Scientist: A leucine on one of the target's helices lies among the hydrophobic side chains of the starting nanobody. The target is a helix-turn-helix domain-containing protein from Mycobacteriaceae.

Its sequence is: MTDTIAVTATDPDTEAVDEVLGREEAANYLKISLPTFMDLIKRGELRAAKVGRQWRIKRSWIEEYLENAAAASA

The starting binder, a 117-residue VHH, is: QLQLVESGGGLVQAGGSLRLSCTASGSTIVMGWFRQGPGKEREFVASIFWNYGNTYYVDSVKGRFTISRDNAKNTLYLQMNSLKSEDTAVYYCAALRFEDGRPVFHWGKGTRVTVSS

The predicted pose of the binder on its target:
């Protein structure tokens, strides 16, 4: 079993375009407050890019973070 | 405390079908199924990212098992078709959500599936 819960289980119908999210959208995806989300970025736990004054987060980066967290818990 | 309650397990003959259900007491980010066969380690079966609906499966169940969800009921399903004796296991519902600023994995108590030959 890999470090992630689904690394070998690719389904083309579930592989959506890798959307780029803003901070609020990303926090909503994780169902956490914006301050909590920004703490994850500040601690280096979640990948994010800063473009000018705006934060950009790929959906795949969030999902990778969740997969790694699930593997560490299992 | 997030509660996960599984149901739908039972005894079924090889080639048969079962549908497992898992009801969550609150919102989650990712839900899935793991199983533990006799004398074996717990293994991943399938998962679904709750908001986007993308799904993942271990190779041994692809084409036979279908994971799905009902957002209104906070309920996760696993449709198991073409069951084989090697699918015999206790099936555990699992969910991931944030608690106190970090992701926390939650487990149900499990539901037993026995596939007779």
């Amino acid at each position: 079993m890999t470090d992630t819960i689904a690394v070998t289980a690719t389904d083309p119908d579930t592989e959506a375009v890798d959307e780029v999210l803003g901070r609020e959208e990303a926090a909503n995806y994780l169902k956490i407050s914006l301050p909590t989300f920004m703490d994850l970025i500040k601690r280096g736990e979640l990948r994010a890019a800063k473009v000018g004054r705006q934060w950009r987060i790929k959906r795949s980066w969030i999902e990778e973070y969740l997969e790694n967290a699930a593997a560490a818990s299992a | 405390q997030l509660q996960l309650v599984e149901s739908g397990g039972g005894l079924v003959q090889a080639g048969g079908s079962l549908r497992l259900s898992c009801t969550a007491s609150g919102s989650t980010i990712v839900m899935g199924w793991f199983r533990q066969g006799p004398g074996k380690e717990r293994e991943f079966v399938a998962s679904i990212f709750w908001n986007y609906g993308n799904t993942y499966y271990v190779d041994s169940v692809k084409g036979r098992f279908t994971i799905s969800r009902d957002n209104a009921k906070n309920t996760l399903y696993l449709q198991m078709n073409s069951l084989k004796s090697e699918d015999t296991a206790v099936y555990y519902c699992a969910a991931l959500r944030f608690e106190d600023g970090r992701p926390v994995f939650h487990w149900g108590k499990g539901t037993r599936v026995t596939v007779s030959s």

Colleague: Every structure and binding effect here comes from computation, not experiment. Numbering runs sequentially along each chain, with no antibody scheme. That leucine is the target's Leu66.

Scientist: In the first round, could p.Phe105Met boost the binder's affinity?

Colleague: Yes, a large gain is predicted, making this the running best. Both side chains rest against target Ala70 and Ser73, but the binder shifts, bringing its Phe34 and Trp107 onto target Ala74. Flexible methionine may settle against these small residues more easily than a rigid ring.

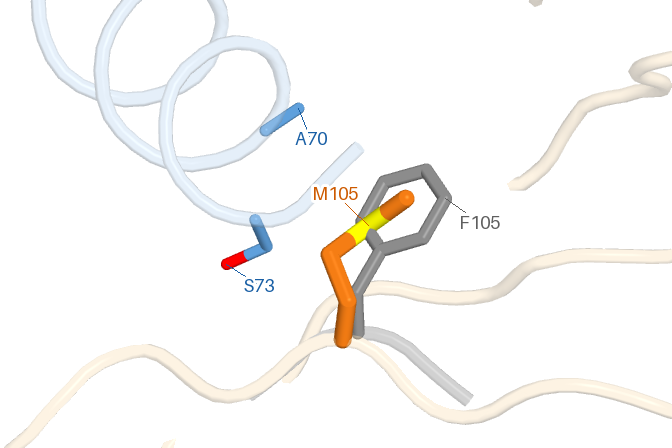
The p.Phe105Met site, with the old side chain gray, the new one orange, and target Ala70 and Ser73 blue. In every panel, a dashed line is a polar contact in that particular model; a bond that most other predictions lack is treated as absent in the text.

Scientist: I'm worried p.Thr55Lys might wreck binding. Should I be?

Colleague: Yes, binding is predicted to worsen sharply. Neither residue holds a steady target contact, so the cause is unclear. The binder moves toward target Ile5 and Ala9, and its Val30, Phe34 and Phe49 leave target Leu66, Ala74 and Glu67, respectively.

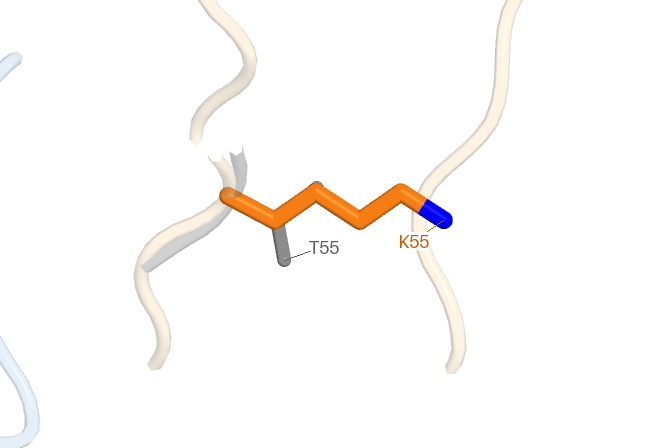
The p.Thr55Lys site, with the old binder laid onto the new pose and no target residue close enough to draw.

Scientist: Does p.Tyr52Ser make the binder stick better?

Colleague: No, it makes predicted binding worse. The tyrosine lies against target Tyr29 and Arg59 and hydrogen-bonds to target Glu19. Serine trades all that for a hydrogen bond to target Glu63 as the pose changes. A small polar group apparently cannot replace the ring's broad surface.

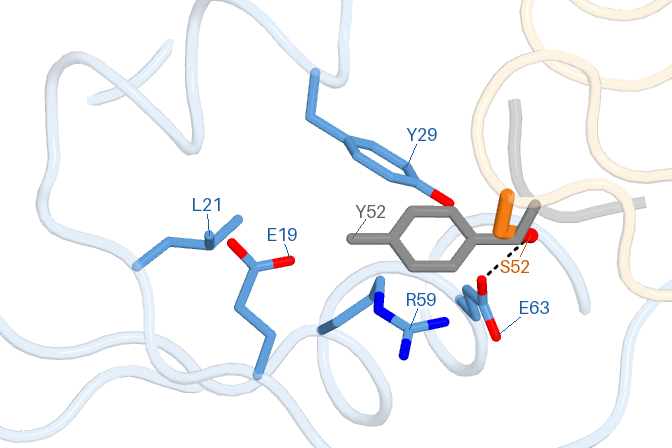
The p.Tyr52Ser site with target Glu19, Tyr29, Arg59 and Glu63.

Scientist: I'm deciding whether to order p.Asn51Asp. Does it bind better or worse than the running best?

Colleague: Better; predicted binding improves, and the mutation is carried forward. Asparagine rests on target Tyr29, whereas the similarly sized but negative aspartate forms a salt bridge with target Lys31. That pairing probably outweighs binder Phe49 and Trp107 losing touch with target Glu67 and Ala74.

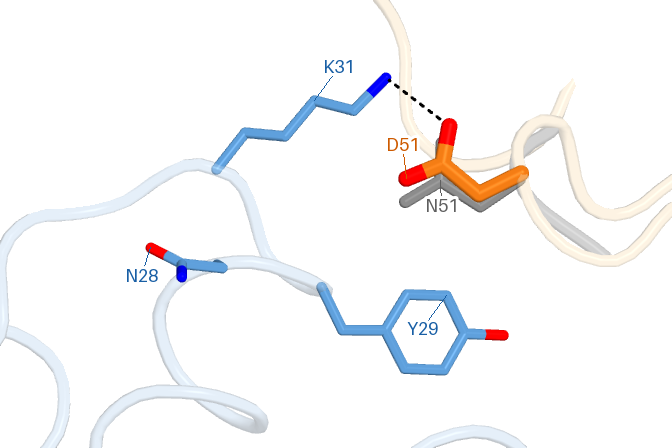
The p.Asn51Asp site with target Asn28, Tyr29 and Lys31.

Scientist: With Asp51 in the binder, could p.Thr55Lys boost affinity?

Colleague: No, it is predicted to reduce binding here too. Again the binder shifts, and neither threonine nor lysine steadily touches the target, so direct contacts don't explain the loss.

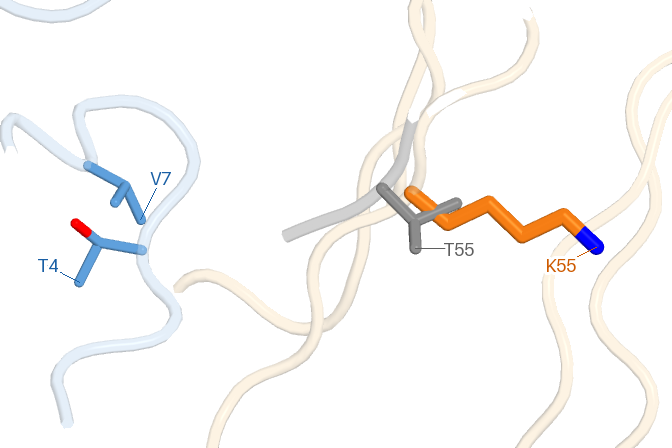
The p.Thr55Lys site with target Thr4 and Val7.

Scientist: Should I worry that p.Ile29Ala might hurt binding?

Colleague: Yes, a large drop is predicted. Isoleucine spans target Leu30 and Leu66, while alanine reaches only Leu30, and binder Phe34 comes off target Ala74. A methyl group seems too short to cover this hydrophobic patch.

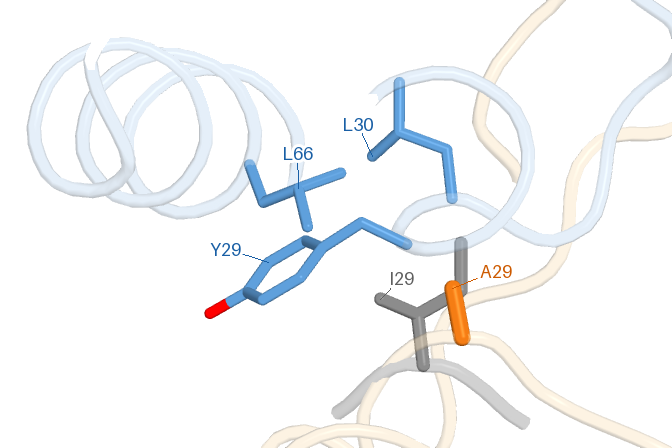
The p.Ile29Ala site with target Tyr29, Leu30 and Leu66.

Scientist: What is your view of p.Asn54Tyr: does the binder hold on better?

Colleague: No, modelled binding is far worse. Asparagine only grazes target Thr4, Arg59 and Glu63, whereas tyrosine leans on that arginine. The binder repositions, and despite some new contacts, its Val30 leaves target Leu66 and its Tyr52 loses the hydrogen bond to target Glu19. Accommodating the ring may cost more than it returns.

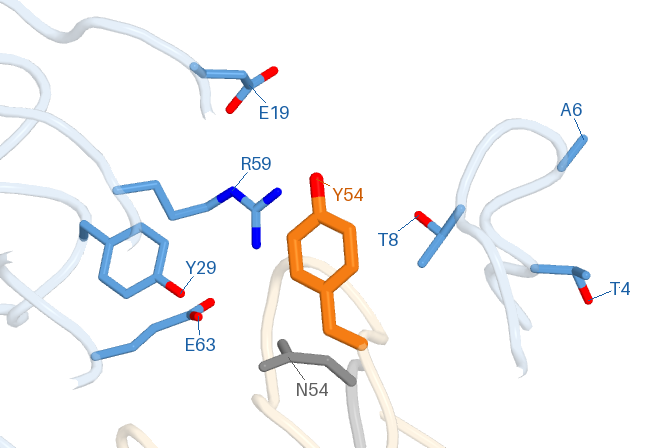
The p.Asn54Tyr site with target Thr4, Glu19, Arg59 and Glu63.

Scientist: Would p.Ile29Phe bind better or worse than the running best?

Colleague: Worse; predicted binding drops steeply. Isoleucine fits against target Leu30 and Leu66, but the phenylalanine variant cannot be placed reliably, so its contacts are unknown. The ring may be too bulky, though that is only a guess.

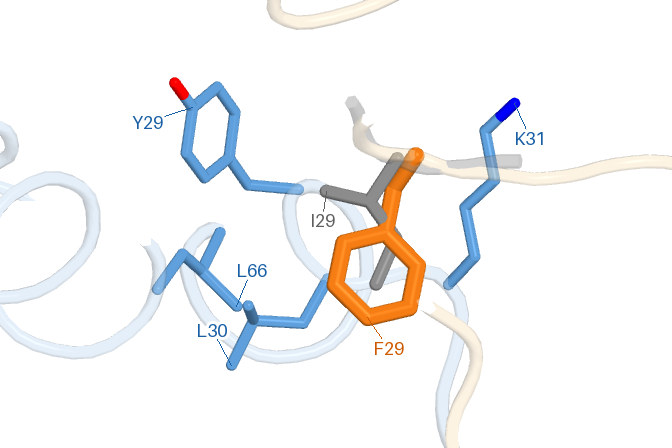
The p.Ile29Phe site with target Tyr29, Leu30, Lys31 and Leu66.

Scientist: Could p.Trp50Tyr strengthen binding?

Colleague: No, it is expected to weaken binding greatly. Tryptophan just brushes target Lys31, while tyrosine presses against it. In the altered pose, binder Asp51 loses its salt bridge to that lysine, and binder Val30 leaves target Leu66. The closer contact seems to displace more valuable ones.

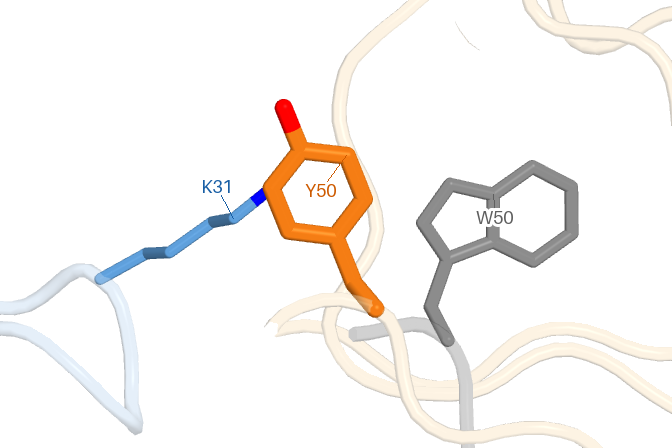
The p.Trp50Tyr site with target Lys31.

Scientist: I'm worried about p.Tyr56Asn in this round. Should I be?

Colleague: No, it is expected to enhance binding, and it joins the running best. Tyrosine skims target Thr4, Glu63 and Glu67, and asparagine skims only the last. Elsewhere, binder Ser27 gains contact with target Lys31, and binder Phe49 with target Glu67. A smaller side chain may let the rest of the interface seat better.

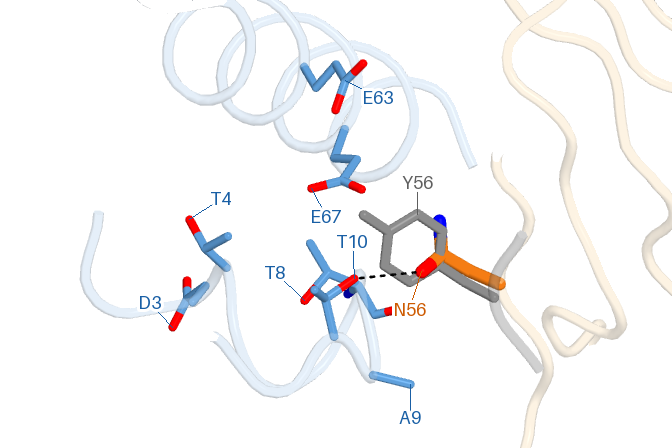
The p.Tyr56Asn site with target Thr4, Glu63 and Glu67.

Scientist: Does p.Met105Leu make the binder stick better?

Colleague: No, predicted binding stays roughly level, so methionine remains. It touches target Ala70 and Ser73, while leucine touches target Ser73 and Ala74. Both are nonpolar and ringless, which may be what suits this spot.

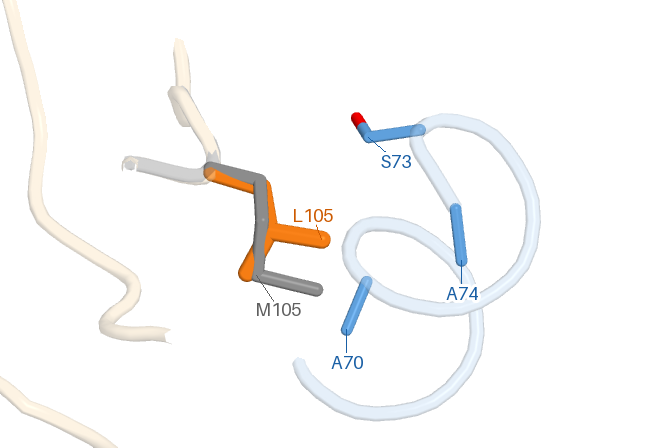
The p.Met105Leu site with target Ala70, Ser73 and Ala74.

Scientist: If I order p.Phe49Ser, should I expect better or worse binding?

Colleague: Worse; computed binding falls a long way. Phenylalanine covers Glu63, Leu66 and Glu67 along a target helix, whereas serine makes only glancing contact with target Tyr29. The binder shifts, and its Ser27 and Phe34 lose their contacts too. The ring probably anchors it on the leucine and the glutamates' carbon stems.

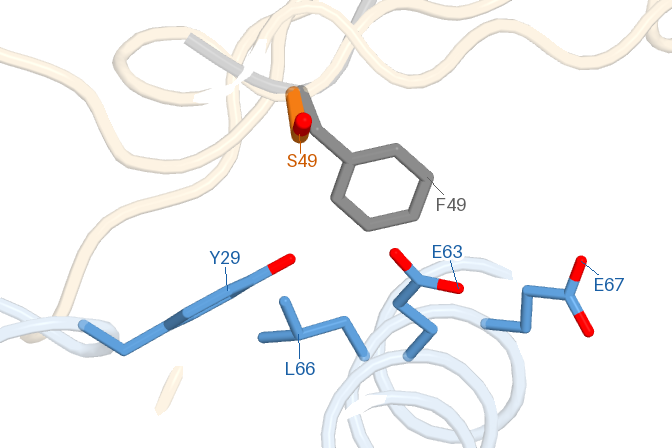
The p.Phe49Ser site with target Tyr29, Glu63, Leu66 and Glu67.

Scientist: Could p.Met105Tyr raise affinity?

Colleague: No, a large loss is predicted. Tyrosine keeps methionine's contact with target Ala70 but not with Ser73, and binder Val30, Phe34 and Phe49 all give up contacts. Given the starting phenylalanine's showing, an aromatic ring seems to fit poorly here.

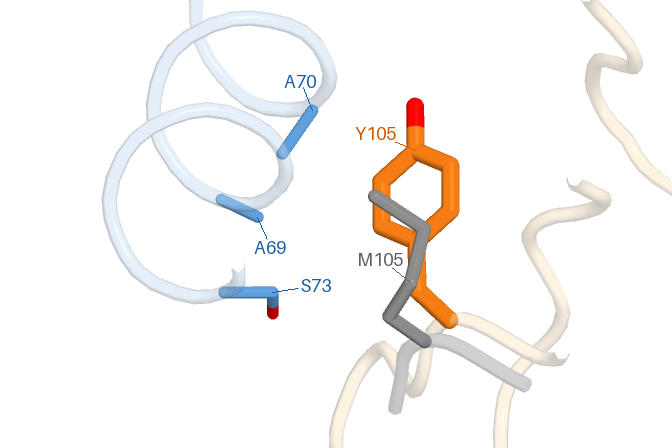
The p.Met105Tyr site with target Ala69, Ala70 and Ser73.

Scientist: Should I be concerned that p.Tyr52Trp might spoil binding?

Colleague: No, it seems to leave predicted binding alone, and tyrosine stays. In the running best, tyrosine lies on target Tyr29 and Arg59. Tryptophan keeps these and adds target Leu21, Ile62 and Glu63, though binder Ser27 leaves target Lys31. Either aromatic side chain apparently suffices, and the extra surface brings no clear benefit.

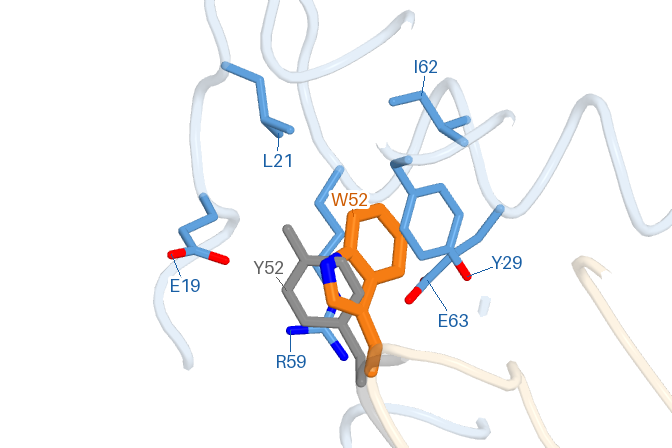
The p.Tyr52Trp site with target Leu21, Tyr29, Arg59, Ile62 and Glu63.

Scientist: Now that the binder carries Asp51 and Asn56, does p.Tyr52Ser help it stick?

Colleague: No, modelled binding again gets worse. Serine hydrogen-bonds to target Glu63 but gives up the ring's packing against target Tyr29 and Arg59. Binder Asn56 gains a hydrogen bond to target Glu67, while binder Arg102 loses its salt bridge to target Glu45. The new polar contacts do not appear to compensate.

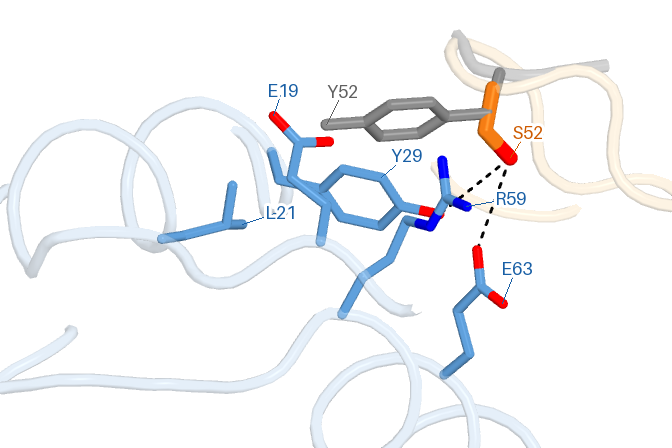
The p.Tyr52Ser site with target Tyr29, Arg59 and Glu63.

Scientist: I'm considering p.Met105Lys. Is it better or worse than the running best?

Colleague: Worse; binding is expected to drop. Lysine replaces methionine's packing against target Ala70 and Ser73 with hydrogen bonds to the backbone of target Asp3 and Ala70. Binder Thr28 also loses its backbone hydrogen bond to target Lys31. Lysine is flexible too, but its charged tip is costly to pull from water, which may explain the difference.

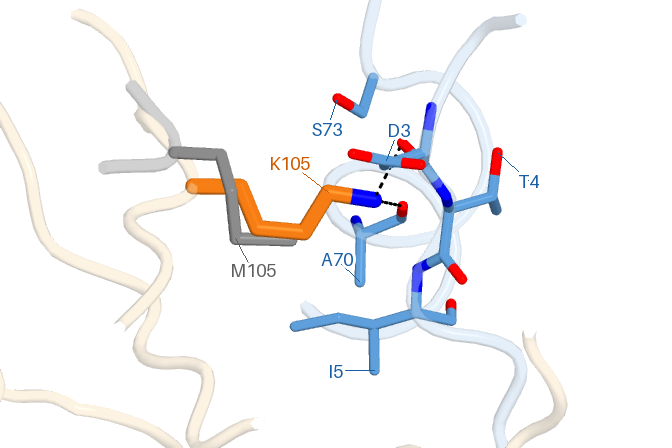
The p.Met105Lys site with target Asp3, Ala70 and Ser73.

Scientist: Could p.Tyr52Pro boost binding?

Colleague: No, it is predicted to reduce binding severely. Proline keeps the tyrosine's contact with target Arg59 but not with target Tyr29. Binder Trp50 now engages target Tyr29 and Lys31, while that lysine loses its bonds to binder Thr28 and Asp51. Besides removing the aromatic ring, proline restricts the backbone and may reshape the loop.

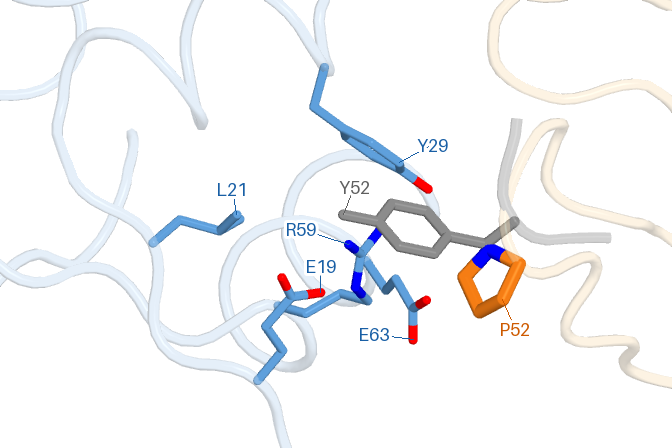
The p.Tyr52Pro site with target Tyr29, Arg59 and Glu63.

Scientist: Which design ranks highest overall?

Colleague: The one combining p.Phe105Met, p.Asn51Asp and p.Tyr56Asn. It is predicted to bind far better than the start, and its interface is modelled with confidence.

Its sequence is: QLQLVESGGGLVQAGGSLRLSCTASGSTIVMGWFRQGPGKEREFVASIFWDYGNTNYVDSVKGRFTISRDNAKNTLYLQMNSLKSEDTAVYYCAALRFEDGRPVMHWGKGTRVTVSS

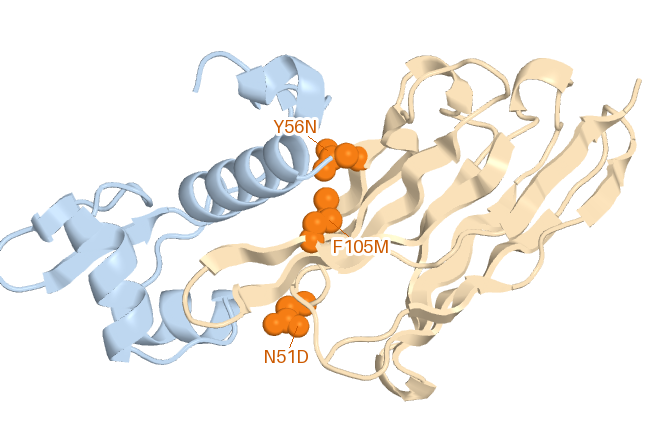
The whole final complex, with the target pale blue, the binder pale orange, and binder Asp51, Asn56 and Met105 as orange spheres.

Scientist: So what does this target want from a binder?

Colleague: The predictions favor a hydrophobic core over target Leu30 and Leu66, with a medium-sized branched residue like the binder's Ile29 and a ring like its Phe49. Binder Val30, Leu96 and Phe98 also pack there, though no round tests them. Around that core, the binder does best with an aromatic residue at 52 against target Tyr29 and Arg59, aspartate at 51 facing target Lys31, and methionine or leucine at 105 near target Ser73. At binder position 56, asparagine is preferred to tyrosine.

On the binder, the predictions argue against shrinking Ile29, Phe49 or Tyr52, putting a ring at 29, 54 or 105, and placing lysine at 55 or 105. They also favor keeping its Trp50 over tyrosine. Even positions with little target contact call for care, since changing them can move the whole binder in the model.